# Tuning a helical minibinder against elongation factor P

The surface this binder covered was a patch of β-strands and neighboring loops, where exposed hydrophobic side chains lay among serines, threonines and positively charged residues. It belonged to elongation factor P from Sphingomonadales, and the sequence used may represent a single domain of that protein. Every structure and every effect on binding described here was computed by a predictive model, not measured.

Target sequence: MRKLIALIAVLAASAPAHGLNGGMLKTMPHGRYECALPGDATGPAWTSVPDESFVLSGASSYRSEAGHGTYILKGRNFTFTRGPFKGRNFRRTGNAELQSIEPEGSLGRMICIRVSSTH

Starting minibinder, 84 residues long: MTYQEVMNEAVHVILHEAPEKEARRVLKKLKAYRKIQKRELREVLRRGTESEEGRAREEELRHNITMANAFIKQAKLHLKDILQ

This is the structural model for those sequences.
Amino acid sequence: MRKLIALIAVLAASAPAHGLNGGMLKTMPHGRYECALPGDATGPAWTSVPDESFVLSGASSYRSEAGHGTYILKGRNFTFTRGPFKGRNFRRTGNAELQSIEPEGSLGRMICIRVSSTH
Amino acid sequence: MTYQEVMNEAVHVILHEAPEKEARRVLKKLKAYRKIQKRELREVLRRGTESEEGRAREEELRHNITMANAFIKQAKLHLKDILQ
């Protein structure tokens, strides 16, 4: 009983809060991200949306053809916080993959993926 | 002060565009937190990081400093906007 209690206390105290705390705040992999919507049944599987593309750099910076700004990635929630994309929200669905979130909070259909690590 | 306390306050300032007094207070906390993390990183590197535990601690500290730098930048930009 004493050994079992000690094991439970160690497990509760150490693993998630102590390790790499990247799950709270993170930086997206650097590079150029291209965005696309699902295509229709008769065309390509994906339809590119080049006006939504961006380059991620530094710890929390981006640039696009429309200008530059900053973002926050907290857990899986990615938000542009300054610049021309300010207020756009995404869910991180893969290491270098974002899925749009509609203004009402539901998942959208647009997917942005990193296509190049160079800027 | 903990990582979660400082970073949650910073996220709140930036996402909710907190007023000047709160933003300045959080910026001060971010800078103090970063100083502590940098001091700990210097100690970890001085002891050496060949073990798995040492490499994990170094990575954690570098991550914490990176996030602090990012939110210091964003908080300063927010304050600049308020003062204009």

In the starting model, the binder met the target mainly through helices 1 and 3. Binder residues Y3, M7, V11, M67 and F71 gathered around the target's L25, while I14, L15 and F71 rested against its I72. Binder Q74 made hydrogen bonds to the strands and an adjoining loop, and binder E17 and D81 formed salt bridges with target K86 and R82, respectively.

A script chose the swaps. Each trial applied one to the best design so far, called the reference, and compared the two.

## 1. T49V

The model suggested that T49V left affinity for the target about where it was. Binder T49 sat in a loop with no steady target contact, and valine replaced its hydroxyl with a methyl group. The variant could not be placed reliably, though a neutral result seemed reasonable for a small change away from the interface. The starting design remained the reference.

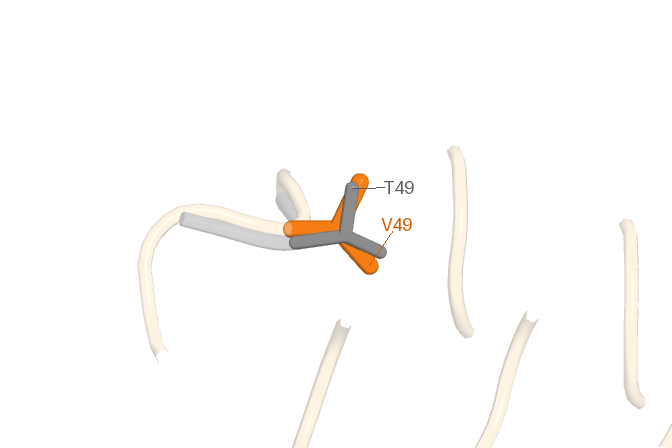
T49V laid onto the earlier design's pose, with the old side chain in gray and the new one in orange; target residues, blue in close-ups, were too distant to draw. Only one of the repeated predictions is pictured each time, with dashes for its possible hydrogen bonds; a bond that most other predictions lack is treated as absent in the text.

## 2. N8T

With the reference as the baseline, N8T kept predicted affinity roughly level. Binder N8, on helix 1, had made a hydrogen bond to target K74. Threonine can also accept a hydrogen bond, but the variant's pose was too uncertain to tell whether it did. The swap was not kept.

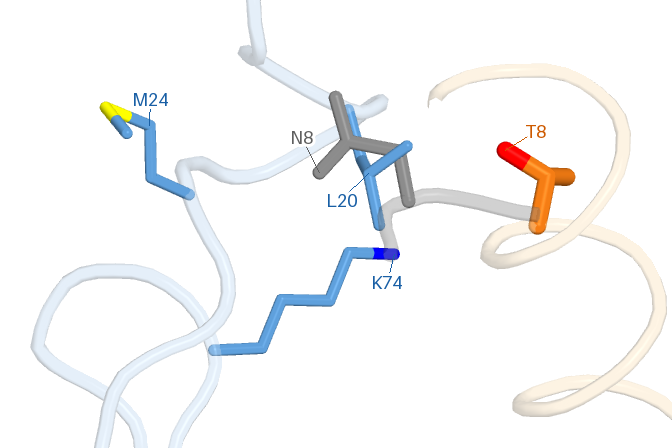
N8T beside target residues L20, M24 and K74.

## 3. M7L

Given M7L, the variant was expected to fall short of the reference in binding the target. Binder M7, on helix 1, had leaned against target L25. Leucine is also hydrophobic, but it is branched and has less reach, so it may have fitted that spot less well. Without a dependable pose, this remained a guess. Methionine stayed.

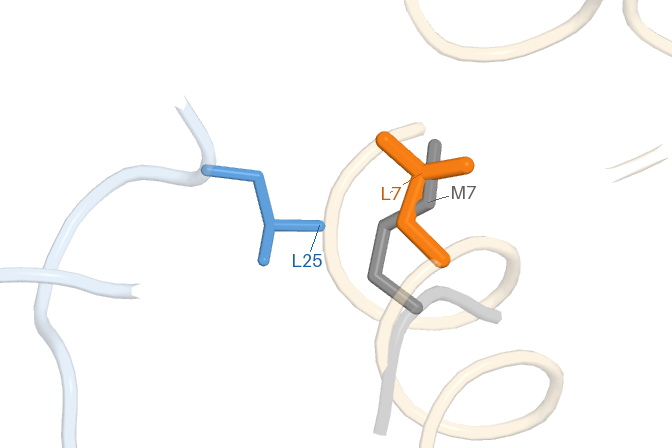
M7L next to target L25.

## 4. T66F

The model suggested that T66F left affinity lower than before. Binder T66, on helix 3, had only grazed target T27 and A59. A phenyl ring might have been too bulky for that edge of the site, but the model gave no trustworthy placement against which to check the idea. The swap was dropped.

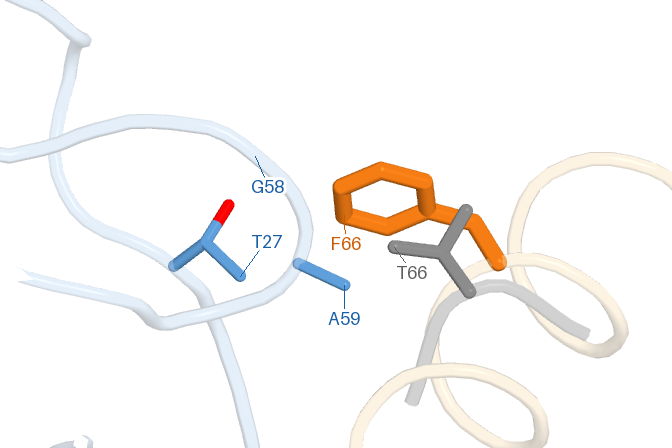
T66F with target residues T27, G58 and A59.

## 5. D81I

Relative to the reference, D81I lowered predicted affinity. Binder D81, near the end of helix 3, had formed a salt bridge with target R82. The variant's pose was uncertain, but isoleucine has no charge to offer an arginine, so losing that pairing was a likely cause. Aspartate was retained.

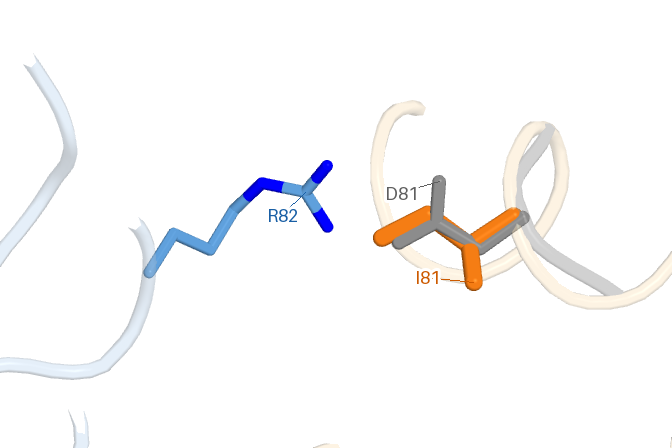
D81I laid onto the earlier design's pose, beside target R82.

## 6. F71L

Given F71L, the variant was expected to far surpass the reference in binding the target. Binder F71, on helix 3, had nestled against target L25 and I72, and leucine touched the same pair. Elsewhere, binder Y3 gained a hydrogen bond to the backbone of target L25.

Since the hydrophobic partners were unchanged, shape was a plausible explanation: a smaller aliphatic side chain may have let the helices settle more comfortably than the rigid ring had. The F71L variant became the reference.

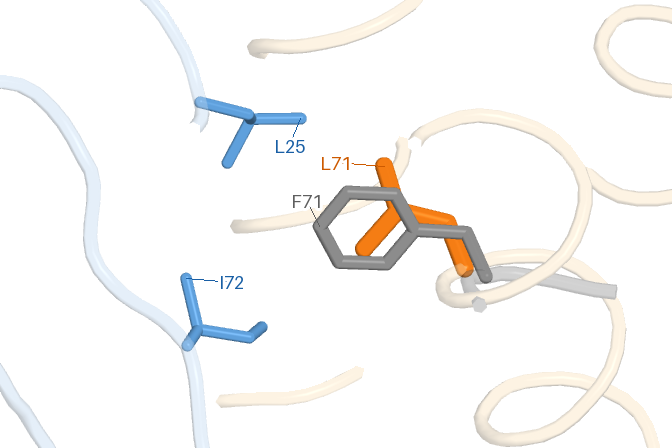
F71L with target residues L25 and I72.

## 7. N8Y

The model suggested that N8Y left affinity far lower than before. The hydrogen bond from binder N8 to target K74 disappeared. Tyrosine instead lay against target G23 and K74 and made a hydrogen bond to the G23 backbone, while binder V11 picked up a contact with target L25.

These new contacts evidently did not compensate. Perhaps the ring was awkward to accommodate, or the lysine was better served by a small polar partner. The swap was discarded.

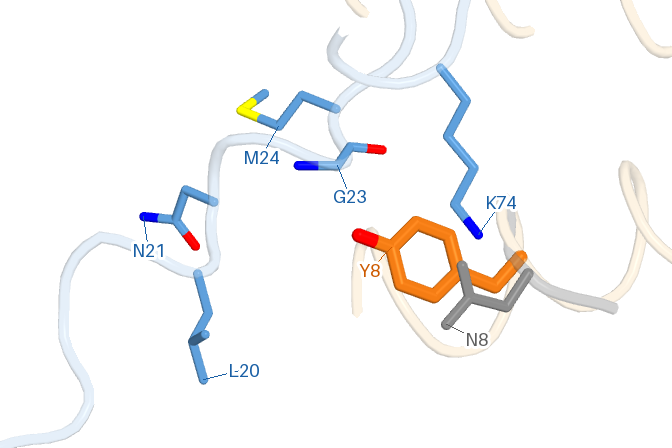
N8Y among target residues L20, N21, G23, M24 and K74.

## 8. L77E

With the reference as the baseline, L77E kept predicted affinity about the same. Binder L77, on helix 3, had rested against target R82, and glutamate preserved that contact while adding a salt bridge. The arginine already had a partner in binder D81, which may have limited the value of another negative charge. The reference did not change.

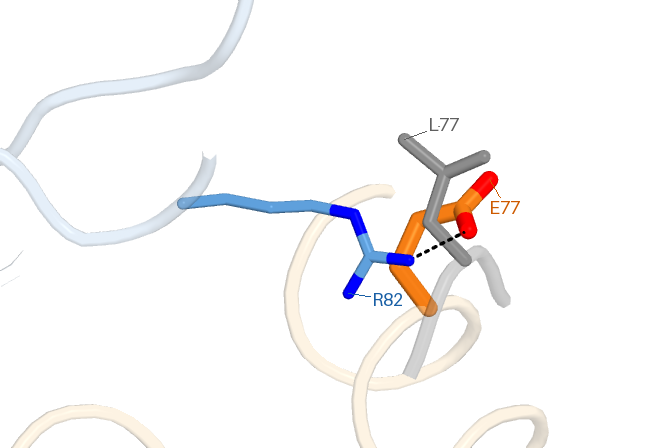
L77E alongside target R82.

## 9. E17D

Given E17D, the variant was expected to bind less well than the reference. Binder E17, in the loop after helix 1, had formed a salt bridge with target K86. Aspartate kept it, and binder V11 gained a contact with target K74, so the contacts alone did not explain the decline. Possibly the shorter side chain reached the lysine with poorer geometry. Glutamate stayed.

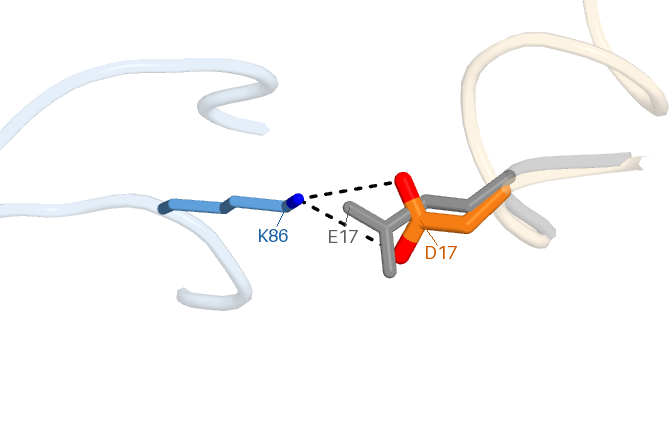
E17D near target K86.

## 10. N8D

The model suggested that N8D left affinity higher than before. The hydrogen bond between binder N8 and target K74 became a salt bridge, and binder V11 also came into contact with that lysine. Aspartate is nearly the same size as asparagine, so it probably added electrostatic attraction without needing the room that tyrosine had. N8D joined F71L in the reference.

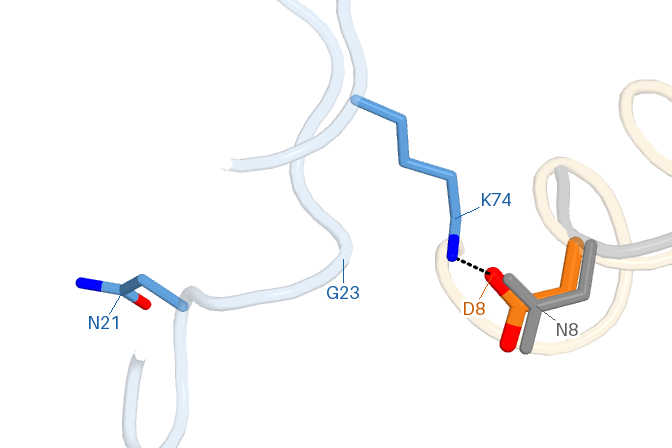
N8D with target residues N21, G23 and K74.

## 11. A70L

Compared with the reference, A70L sharply lowered predicted affinity. Binder A70, on helix 3, had made only glancing contact with target A59 and S60. Leucine pressed against both, but the neighboring binder residue L71 lost its contact with target I72. The larger side chain may have acted as a wedge, propping the helix away from the hydrophobic patch. Alanine was kept.

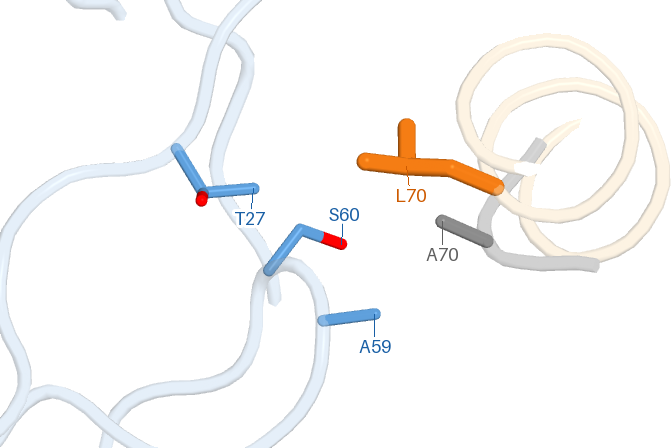
A70L facing target residues T27, A59 and S60.

## 12. Y33M

Given Y33M, the variant was expected to surpass the reference in binding the target. Binder position 33 lay on helix 2, where neither tyrosine nor methionine made lasting contact with the target. Elsewhere, binder V11 gained a contact with target L25, while binder Y3 lost both its contact with target M24 and its hydrogen bond to the L25 backbone.

These changes offered no clear explanation, although an indirect shift in how the binder's helices fitted together was possible. Y33M was carried forward with N8D and F71L.

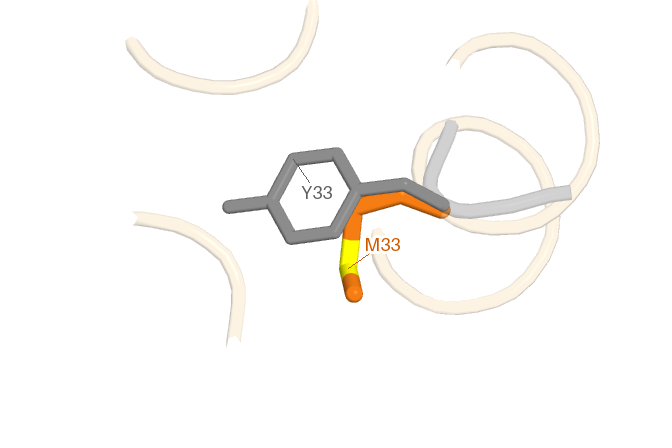
Y33M, with no target residue near enough to be drawn.

## 13. D8S

The model suggested that D8S left affinity lower than before. Binder D8 had held target K74 in a salt bridge, whereas serine offered it a neutral hydrogen bond. Together with the earlier swaps at this position, that pointed to negative charge as aspartate's advantage over other small polar residues. D8 remained in the reference.

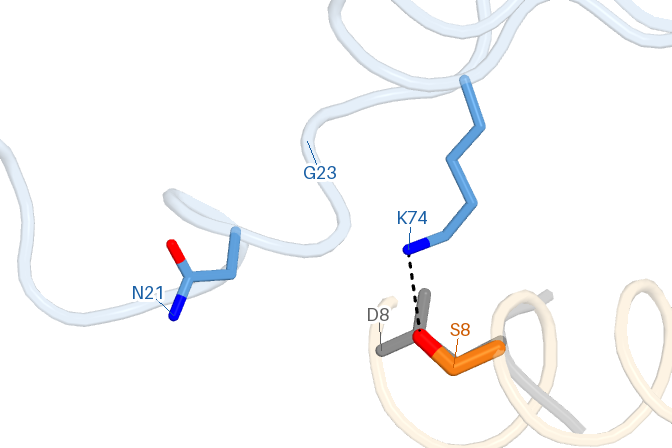
D8S beside target residues N21, G23 and K74.

## 14. L71I

With the reference as the baseline, L71I kept predicted affinity essentially level. Isoleucine touched target L25 and I72, just as binder L71 had. The two side chains share a size and differ in branching, which suggested that this site cared more about a medium-sized aliphatic group than about its exact outline. Leucine stayed.

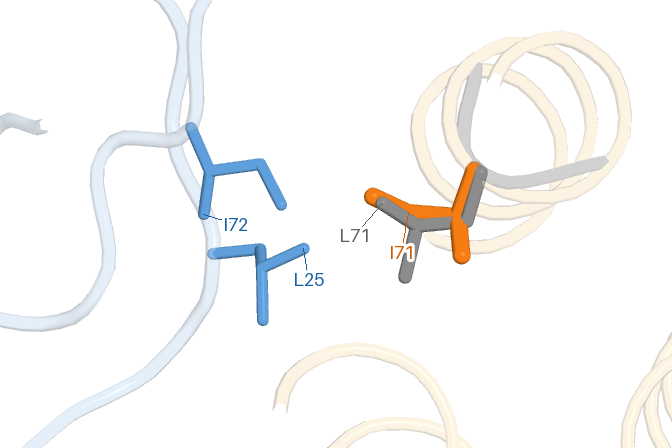
L71I against target residues L25 and I72.

## 15. Q74M

Given Q74M, the variant was expected to fall far short of the reference in binding the target. Binder Q74, on helix 3, had lain against target T70 and made hydrogen bonds to target S60, T81 and the backbone of Y71. Methionine touched T70 and I72 but made none of those bonds.

The two side chains have similar reach, so the likely loss was glutamine's amide, which can both donate and accept hydrogen bonds. The swap was rejected.

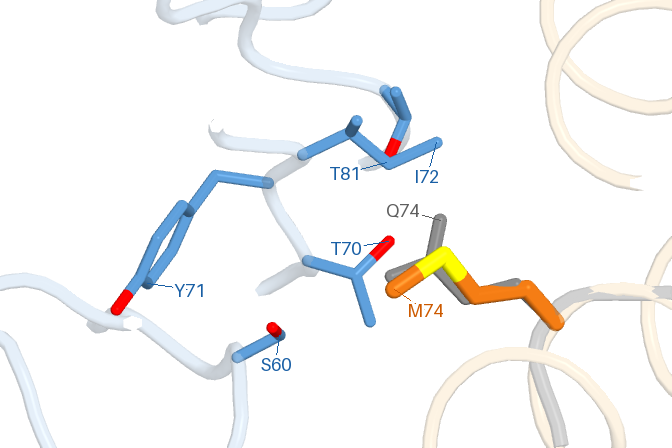
Q74M among target residues S60, T70, Y71, I72 and T81.

## 16. V11F

The model suggested that V11F left affinity far lower than before. Binder V11, on helix 1, had fitted against target L25, I72 and K74. Phenylalanine kept I72 and K74 but lost L25, and binder L15 came away from target T79.

Binder K73 gained a hydrogen bond to target S61, and binder Q74 a contact with target I72. Changes spread over both helices hinted that the bulky ring had shifted the binder's seating. Valine was retained.

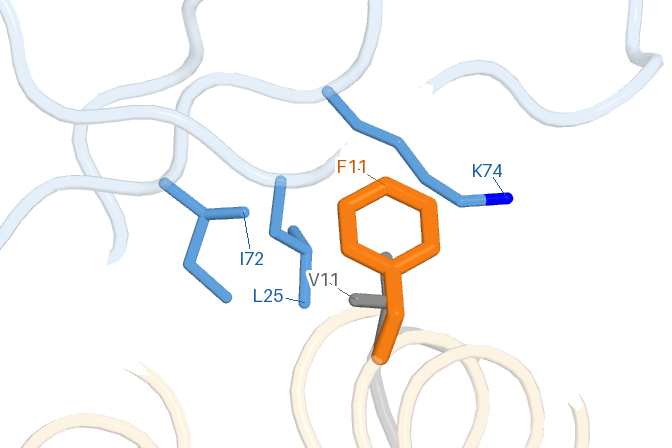
V11F with target residues L25, I72 and K74.

## The final design

The best design carried N8D/Y33M/F71L. It was predicted to bind far better than the starting design, and its interface was modelled with confidence.

Final sequence: MTYQEVMDEAVHVILHEAPEKEARRVLKKLKAMRKIQKRELREVLRRGTESEEGRAREEELRHNITMANALIKQAKLHLKDILQ

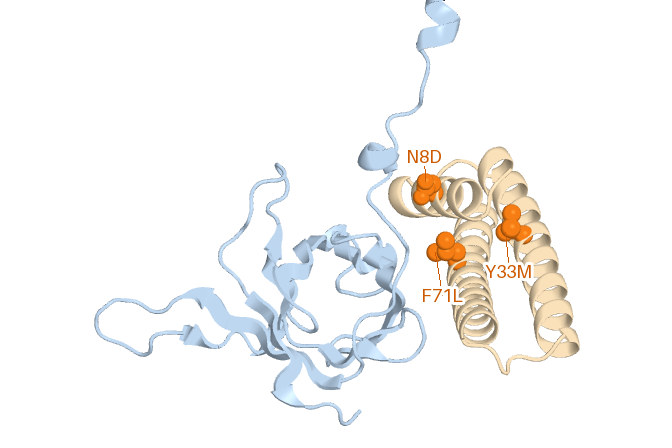
The whole final complex, with the target in pale blue, the binder in pale orange and the side chains that differ from the start as orange spheres.

## What this target wants from a binder

The predictions favored a close-fitting hydrophobic surface over target L25 and I72, supplied by binder M7, V11, I14, M67 and L71. Leucine did much better than phenylalanine at position 71, with isoleucine about equal to leucine, while position 7 preferred methionine to leucine. Away from the interface, methionine was favored over tyrosine at binder position 33, for reasons that stayed unclear.

Around that center, the predictions favored glutamine at binder position 74, for its hydrogen bonds to target S60, T81 and the Y71 backbone. They also favored acidic side chains opposite the target's positive charges: binder D8 for K74, the longer glutamate at 17 for K86, and D81 for R82. An additional acid at binder position 77 brought no evident gain.

The changes to avoid, according to the model, were removing the charge at binder positions 8 or 81, giving up the amide at 74, and adding bulk, whether as aromatic rings at 8, 11 or 66 or as leucine in place of alanine at 70.